# Tuning a minibinder against a dCMP deaminase family protein

The binder covers a stretch of β-sheet on a dCMP deaminase family protein, together with neighboring loops and the tail of the target chain. This surface mixes aliphatic and aromatic side chains with polar and charged ones. All structures and outcomes here come from computation, not from measurements of binding.

Target sequence: MRSKDPQTQVGSVIVDENHRIVSLGYNGMPRGIDDDNLPWGHGEGLDSKYLYVCHAEFNAVLNVRSGASIEGCTIYSTLFPCNECAKAIIQSGIKEVVYDSDKYADSITTIASKRLFDLAGVKYRQYKGRRPYIQYK

Starting binder, 92 residues: NKKKKRELRTIRRLYRRAKTIEQFFIIILMIMDDLSDEEQIKFQNSNFNNLDKLMDIILPIYKKIVRKFAIKYFGPKNAEKGIDFILEYLQQ

Folding the sequences together gives this model.
């Protein structure tokens, strides 16, 4: 089984029960670091970007606006959360995950995420609607 | 070549940011699609300032990509007017 594709761009948005956006996040290097100073490729050891990159869900949970609560919110993500992000989602009190792609559904980290959500009572469902994209030249 | 390496890094940054913009548009459509017609109106009204904050993050990235296209199709002297035209078209 091949490793997760590290070039996949992921976004996440947290929405409360009144349909207000309370936070958003995307994949990126930690705040305050010039991302040219860390690897973005599939190198080995310390040259692997997987050691450094923050996932969209992780960033969305941490980017909650001052005074806002994410207890009972829904998180929308373009990719099913990995196991580390699933733990953050559960600890934050989010009740539901809506995802676009589960392209790594066979990976142990995705299987673990689903197990964590099932045990914690966090609902998850795949978005089935229309998908736009932006073309560049 | 030092100039080519700098240009390649710039293109890579723009590409990553363009994909980020794409991800957020997909997510906004996912949210809207989950809502009834009445709830969609409430979402737009309730999130006016939040959508502005999202656009504040996204729009600088969009402007860089759109400027590249505007220079290509309108020439460098007319690029700023071309940017405004393209951005208005994309908001329809």
């Amino acid at each position: 089984m091949r490793s997760k594709d590290p070039q996949t761009q992921v976004g996440s948005v947290i929405v409360d029960e009144n349909h207000r956006i309370v936070s958003l996040g995307y994949n990126g290097m930690p705040r305050g670091i010039d991302d040219d100073n860390l690897p973005w490729g599939h190198g080995e050891g310390l040259d692997s970007k997987y050691l450094y990159v923050c996932h969209a869900e992780f960033n969305a949970v941490l980017n909650v606006r001052s005074g806002a609560s994410i207890e009972g919110c829904t998180i929308y993500s373009t990719l099913f959360p990995c196991n580390e992000c699933a733990k953050a989602i559960i600890q934050s009190g989010i009740k539901e995950v809506v995802y676009d792609s589960d392209k790594y559904a066979d990976s142990i980290t995705t299987i673990a995420s689903k197990r964590l959500f099932d045990l914690a009572g966090v609902k998850y469902r795949q978005y089935k609607g229309r998908r736009p994209y932006i073309q560049y030249k | 070549n030092k100039k080519k390496k700098r240009e390649l890094r710039t293109i890579r940054r723009l590409y990553r940011r363009a994909k980020t913009i794409e991800q957020f548009f997909i997510i906004i459509l996912m949210i809207m699609d989950d809502l009834s017609d009445e709830e969609q109106i409430k979402f737009q009204n309730s999130n006016f300032n939040n959508l502005d904050k999202l656009m504040d993050i996204i729009l600088p990235i969009y402007k860089k990509i759109v400027r590249k296209f505007a220079i290509k199709y309108f020439g460098p002297k007319n690029a700023e007017k071309g940017i405004d035209f393209i951005l208005e078209y994309l908001q329809q």

Each design mutates the current lead, the best binder so far. Residues belong to the binder unless marked as the target's.

## Design 1

Problem: What is the predicted verdict on p.Lys72Pro?

Solution: Detrimental, so the starting binder remains the current lead. Lys72 has no lasting contact with the target, yet the variant cannot be placed on it reliably. Proline lacks a backbone amide hydrogen and probably disrupts helix 2.

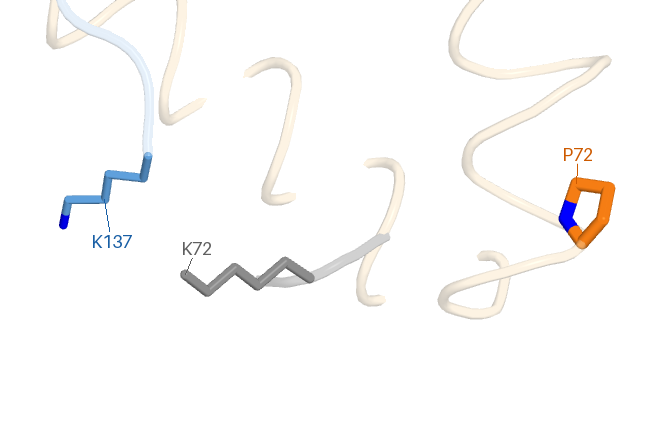
The p.Lys72Pro variant is overlaid on the earlier pose, with the old side chain gray, the new one orange and target Lys137 blue. Only one of the repeated predictions is pictured each time, with dashes for its possible hydrogen bonds; the text follows the consensus of the predictions, so the two can differ.

## Design 2

Problem: If the current lead acquires p.Ile26Leu and p.Gln44Tyr, which way does predicted binding move?

Solution: Upward, and both mutations are kept. In helix 1, Ile26 rests against target Pro132, whereas Leu26 also reaches target Thr78 and Asp100. Position 44 makes no steady contact either way, while Leu87 gains target Tyr136. Leucine's shape may fit better, though the mutations are not tested separately.

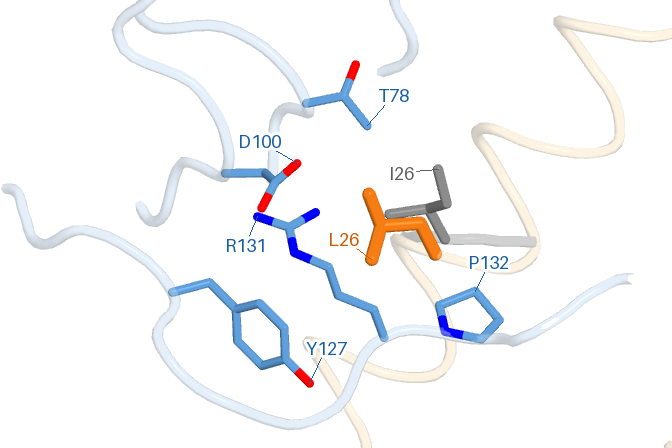
The p.Ile26Leu site with target Thr78, Asp100, Tyr127, Arg131 and Pro132.

## Design 3

Problem: How is p.Thr20Ile expected to affect binding relative to the current lead?

Solution: It likely improves binding and is carried forward. Both side chains lie against target Tyr26, but isoleucine offers the ring more hydrocarbon, which plausibly suits it better. Nearby, Arg16 gains target Gln9 and Gln23 gains target Val10, although Leu87 leaves target Tyr136.

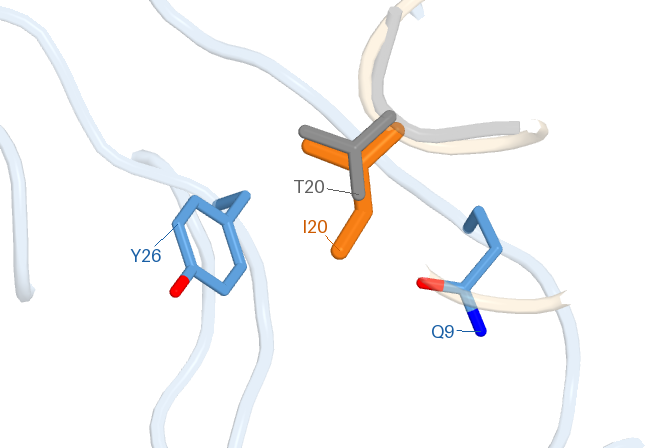
The p.Thr20Ile site with target Gln9 and Tyr26.

## Design 4

Problem: Gain, loss or no change from p.Glu22Asn and p.Phe24Met?

Solution: A predicted loss, so neither is kept. Phe24 in helix 1 spreads over target Gly11, Val13, Leu24 and Tyr26, of which Met24 retains only the glycine. Asn22 also gives up Glu22's contact with target Ile134. A broad ring probably covers the sheet better than a flexible chain, but either mutation could contribute.

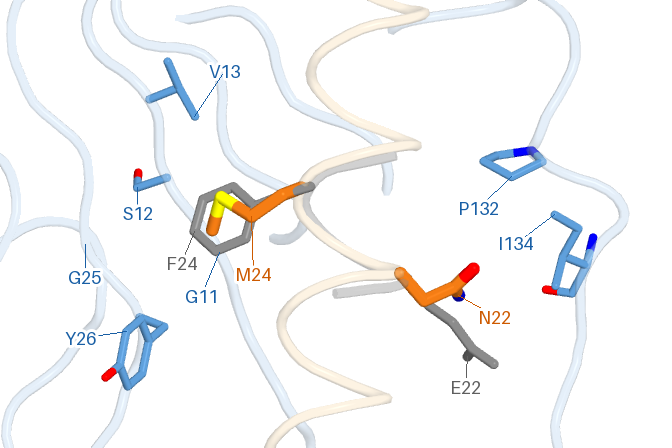
The p.Phe24Met and p.Glu22Asn sites with target Gly11, Val13, Tyr26 and Ile134.

## Design 5

Problem: Where does the combination of p.Arg9Lys, p.Glu38Lys, p.Tyr62Phe and p.Phe74Tyr belong: stronger binder, weaker binder or no change?

Solution: A far stronger predicted binder, and the new current lead. Lys9 preserves the salt bridge to target Asp36, and positions 38 and 74 stay off the interface. Unlike Tyr62, Phe62 in helix 2 meets target Tyr136, as Tyr15, Ala18 and Lys19 now do. Enclosing that ring may explain the gain, though no single mutation can be credited.

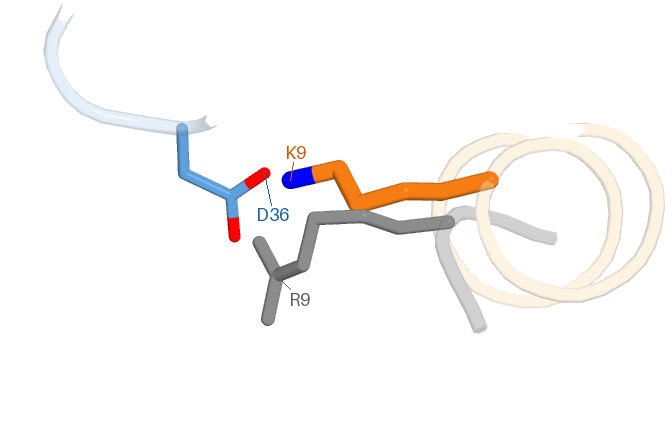
The p.Arg9Lys site with target Asp36.

## Design 6

Problem: Is a variant with p.Gln23Gly, p.Asp84Arg, p.Leu90Phe and p.Gln91His stronger or weaker than the current lead?

Solution: Much weaker in the prediction, and it is discarded. Gln23 fits against target Gln9, Val10 and Thr78 and hydrogen-bonds to the threonine, which glycine only grazes. In helix 3, Arg84 loses Asp84's salt bridge to target Lys137. Both losses are plausible causes, while positions 90 and 91 make no steady contact before or after.

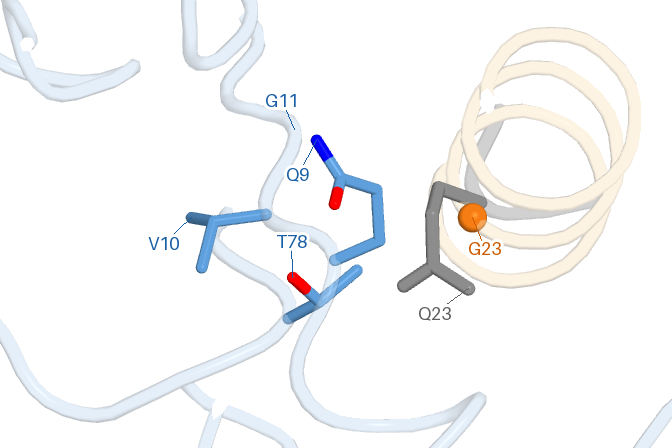
The p.Gln23Gly site with target Gln9, Val10, Gly11 and Thr78.

## Design 7

Problem: What is the predicted verdict on p.Lys9Pro and p.Arg16Tyr?

Solution: Strongly detrimental, so the current lead stands. Pro9 loses the salt bridge to target Asp36. Tyr16 still touches target Gln9 but lacks arginine's bridge to target Asp35. Tyr15 and Lys19 also leave target Tyr136, suggesting a wider disturbance of helix 1, perhaps from the proline.

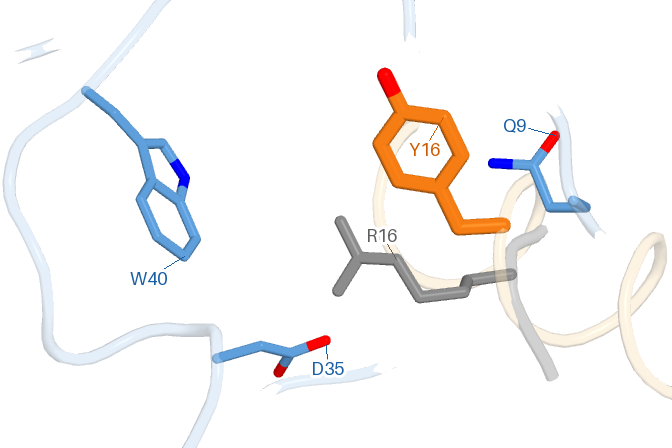
The p.Arg16Tyr site with target Gln9, Asp35 and Trp40.

## Design 8

Problem: If the current lead acquires p.Gln40Glu, which way does predicted binding move?

Solution: Probably nowhere, and the mutation is not adopted. Neither side chain at this helix 2 position holds a target contact here, so the added charge appears to have little to act on.

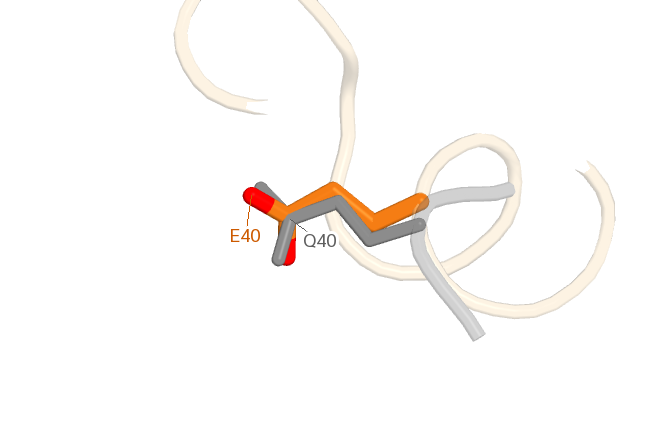
The p.Gln40Glu site, with no target residue near enough to show.

## Design 9

Problem: What binding outcome is expected from p.Lys9Glu, p.Ala18Leu and p.Lys63Leu?

Solution: Likely comparable to the current lead, which stays. Glu9 loses the salt bridge to target Asp36, and Leu18 touches target Tyr136 as alanine does. Leu63 forfeits a hydrogen bond to the backbone of target Gln135 but remains against target Tyr136 and Lys137. These polar links seem dispensable, unless the leucines compensate.

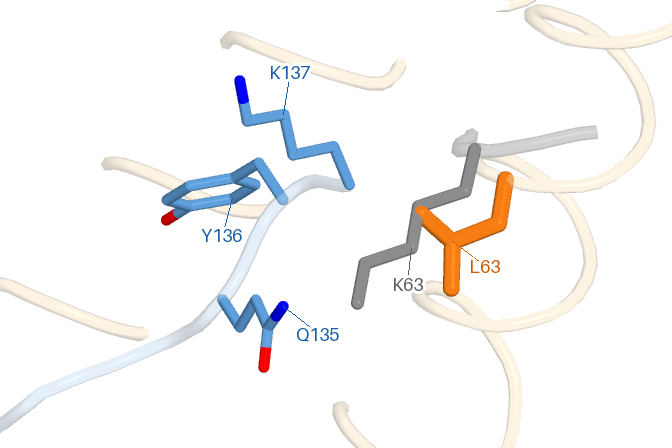
The p.Lys63Leu site with target Gln135, Tyr136 and Lys137.

## Design 10

Problem: Gain, loss or no change from p.Phe25Leu, p.Leu35Ile and p.Gln40Glu?

Solution: A predicted gain, and all three are kept. Leu25 maintains contact with target Pro132, as loop residue Ile35 does with target His19. Glu40 now touches and hydrogen-bonds to that histidine, while Tyr44 bonds to its backbone and replaces Phe43 against target Ile21. Since p.Gln40Glu alone is neutral, the gain seems to need at least one of its companions.

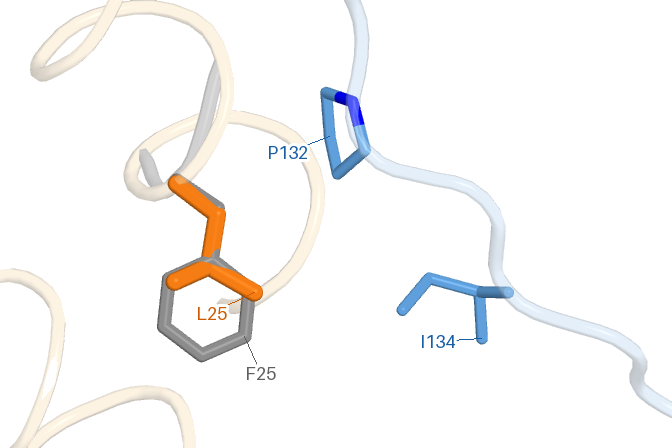
The p.Phe25Leu site with target Pro132 and Ile134.

## Design 11

Problem: Where does the combination of p.Arg16Lys, p.Leu29Met, p.Leu59Ala and p.Lys63Glu belong: stronger binder, weaker binder or no change?

Solution: A weaker predicted binder, which is set aside. Lys16 trades hydrogen bonds to target Gln9 and Asn27 for a salt bridge to target Asp35, and Met29 adds target Pro132. Ala59 loses target Ile134 and only brushes target Tyr136, which positions 15, 18, 19 and 63 all release. A looser hold on the tail probably outweighs the additions.

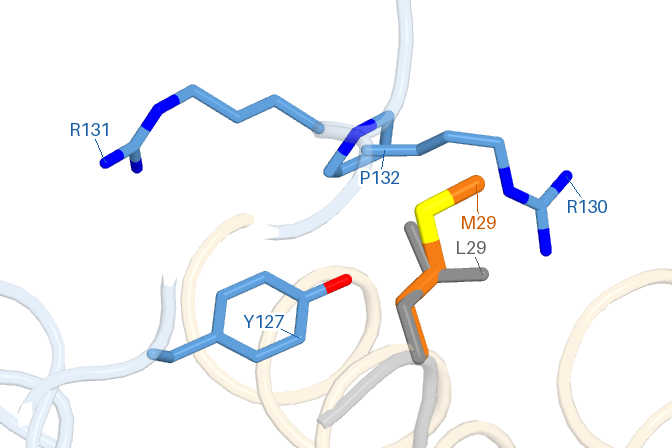
The p.Leu29Met site with target Tyr127, Arg130, Arg131 and Pro132.

## Design 12

Problem: Is the p.Lys63His variant stronger or weaker than the current lead?

Solution: Neither, as it is predicted to be about on par, and Lys63 stays. Histidine preserves the packing against target Tyr136 and Lys137 and the bond to the backbone of target Gln135. It adds a bond to the backbone of target Tyr136, perhaps offset by Glu80 and Ile83 losing target Lys137.

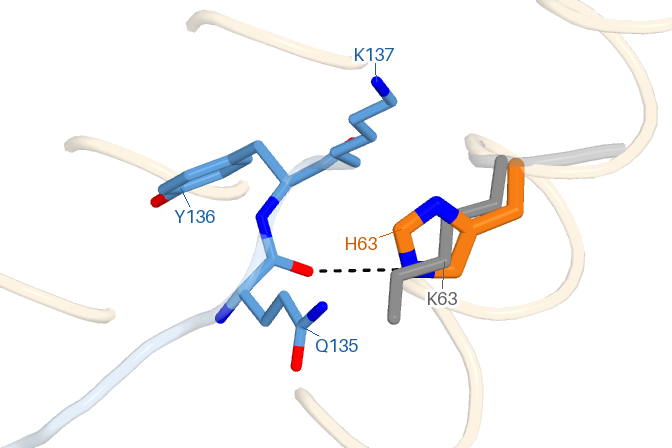
The p.Lys63His site with target Gln135, Tyr136 and Lys137.

## Design 13

Problem: What is the predicted verdict on p.Ile27Val?

Solution: Neutral, and Ile27 is retained. Isoleucine spans target Gly11, Ser12, Val13 and Thr78, while the shorter valine reaches only target Val13. Phe24 picks up target Gly11, so a neighbor on helix 1 may cover part of the gap.

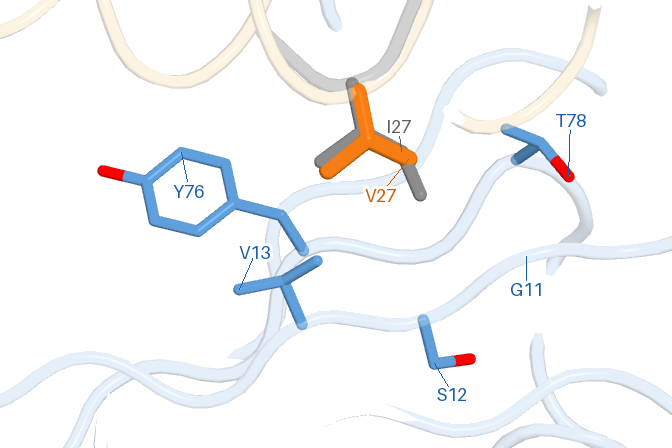
The p.Ile27Val site with target Gly11, Ser12, Val13, Tyr76 and Thr78.

## Design 14

Problem: If the current lead acquires p.Tyr15Gly, p.Leu59Thr and p.Asp84Pro, which way does predicted binding move?

Solution: Sharply downward, so none is kept. Each position lets go of the tail: 15 of target Tyr136, 59 of target Ile134 and Tyr136, and 84 of target Lys137. Glycine and proline may also destabilize their helices, so lost contacts and damage to the fold cannot be separated.

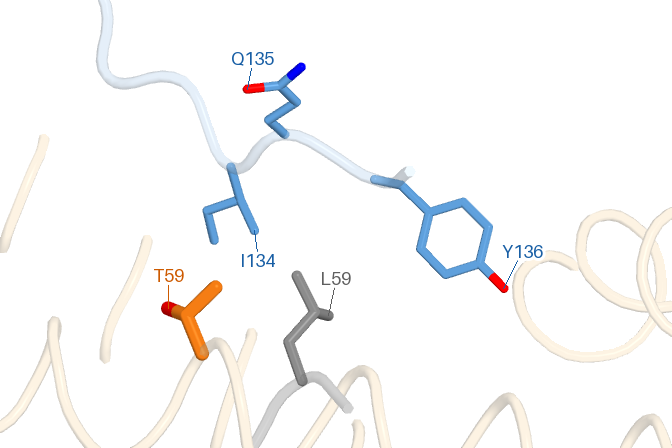
The p.Leu59Thr site with target Ile134, Gln135 and Tyr136.

## Design 15

Problem: What binding outcome is expected from p.Arg12Lys, p.Tyr15Phe, p.Asp33Lys and p.Lys63Phe?

Solution: Likely impaired, leaving the current lead in place. Phe15 and Lys33 keep their respective contacts with target Tyr136 and Tyr127, and Lys12 loses only a faint touch on target Gln7. Phe63 stays against the tail but cannot hydrogen-bond to it. Leu59, Phe62 and Glu80 lose tail contacts too, so the bulky ring may displace its neighbors.

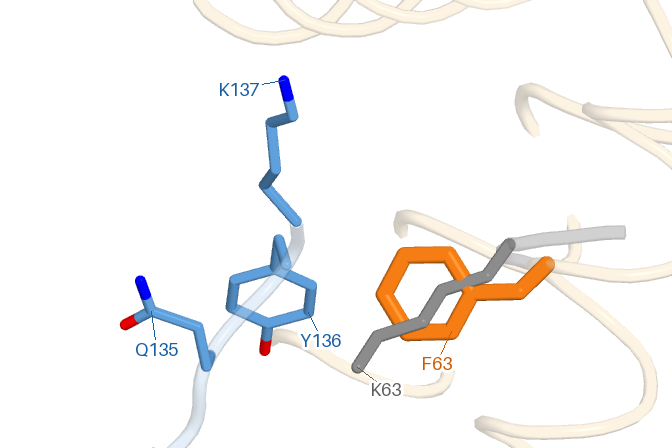
The p.Lys63Phe site with target Gln135, Tyr136 and Lys137.

## Design 16

Problem: Gain, loss or no change from p.Leu26Arg, p.Phe62Pro and p.Leu90Met?

Solution: A large predicted loss, and the design is dropped. Arg26 forms a salt bridge with target Asp100 but abandons leucine's packing against target Tyr127, Arg131 and Pro132. Pro62 loses target Tyr136, Met90 loses a glancing contact with target Gln7, and the binder shifts position. Both a charge in a snug site and a proline in helix 2 could contribute.

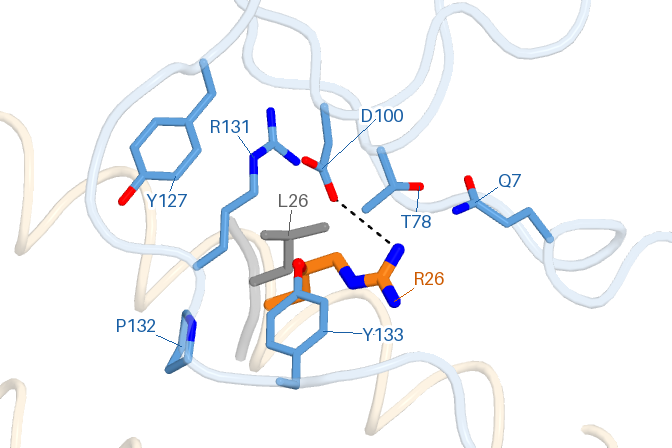
The p.Leu26Arg site with target Thr78, Asp100, Tyr127, Arg131 and Pro132.

## Design 17

Problem: Where does the pairing of p.Met55Ala and p.Asp84His belong: stronger binder, weaker binder or no change?

Solution: A weaker predicted binder, and it is not kept. Ala55 in helix 2 falls short of target Ile134, which methionine reaches. His84 loses the salt bridge to target Lys137, as does Glu80. Reduced hydrophobic packing and lost charge pairing may both loosen the tail.

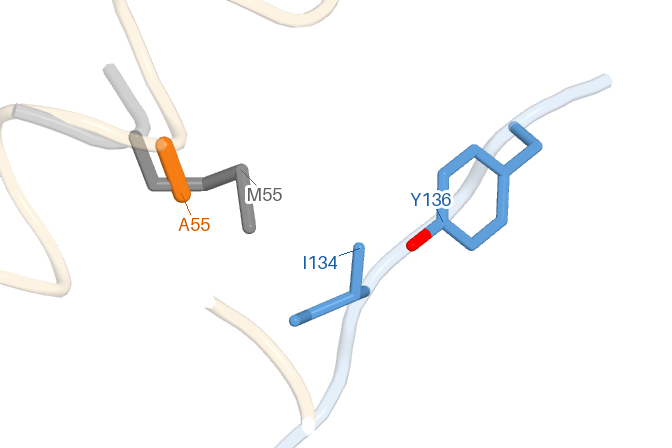
The p.Met55Ala site with target Ile134 and Tyr136.

## Design 18

Problem: Is the p.Leu59Val variant stronger or weaker than the current lead?

Solution: Neither, with predicted binding about level, so Leu59 stays. Leucine sits against target Ile134 and Tyr136, while valine only skims them and target Gln135. Lys63 gains a bond to the backbone of target Lys137 as Glu80 loses its bridge to that residue. Close packing at position 59 appears not to be essential by itself.

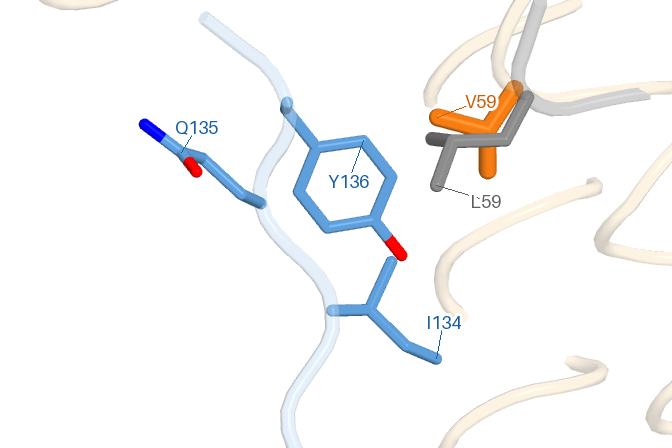
The p.Leu59Val site with target Ile134, Gln135 and Tyr136.

## What this target wants from a binder

Design 10 is the best overall, with a confidently modelled interface and far better predicted binding than the start. It accumulates the mutations of designs 2, 3, 5 and 10.

Final binder: NKKKKRELKTIRRLYRRAKIIEQFLLIILMIMDDISDKEEIKFYNSNFNNLDKLMDIILPIFKKIVRKFAIKYYGPKNAEKGIDFILEYLQQ

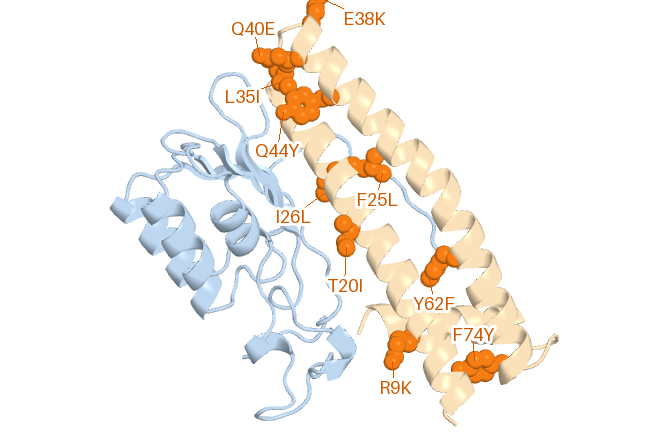
The final complex, with the target pale blue, the binder pale orange and side chains that differ from the start as orange spheres.

The predictions favor a largely hydrophobic face on helix 1, with Ile20, Phe24, Leu26, Ile27, Met30 and Ile31 covering the target's sheet and adjoining loops. Only isoleucine at 20 is isolated as an improvement, and valine is tolerated at 27. Polar partners complete the modelled fit: Gln23 with target Thr78, Asp34 with target Tyr76 and Arg125, and Glu40 and Tyr44 with target His19.

They also favor enclosing the target's tail, with Met55 against target Ile134, aromatic Tyr15 and Phe62 around target Tyr136, and acidic Glu80 and Asp84 beside target Lys137. Valine at 59 and histidine at 63 are each acceptable.

The predictions disfavor designs that put proline or glycine into helices, remove the ring at 24, place a charge at 26, replace the acid at 84 or strip several tail contacts together. Most of these warnings come from combined mutations, so they apply more firmly to the pattern than to any one residue.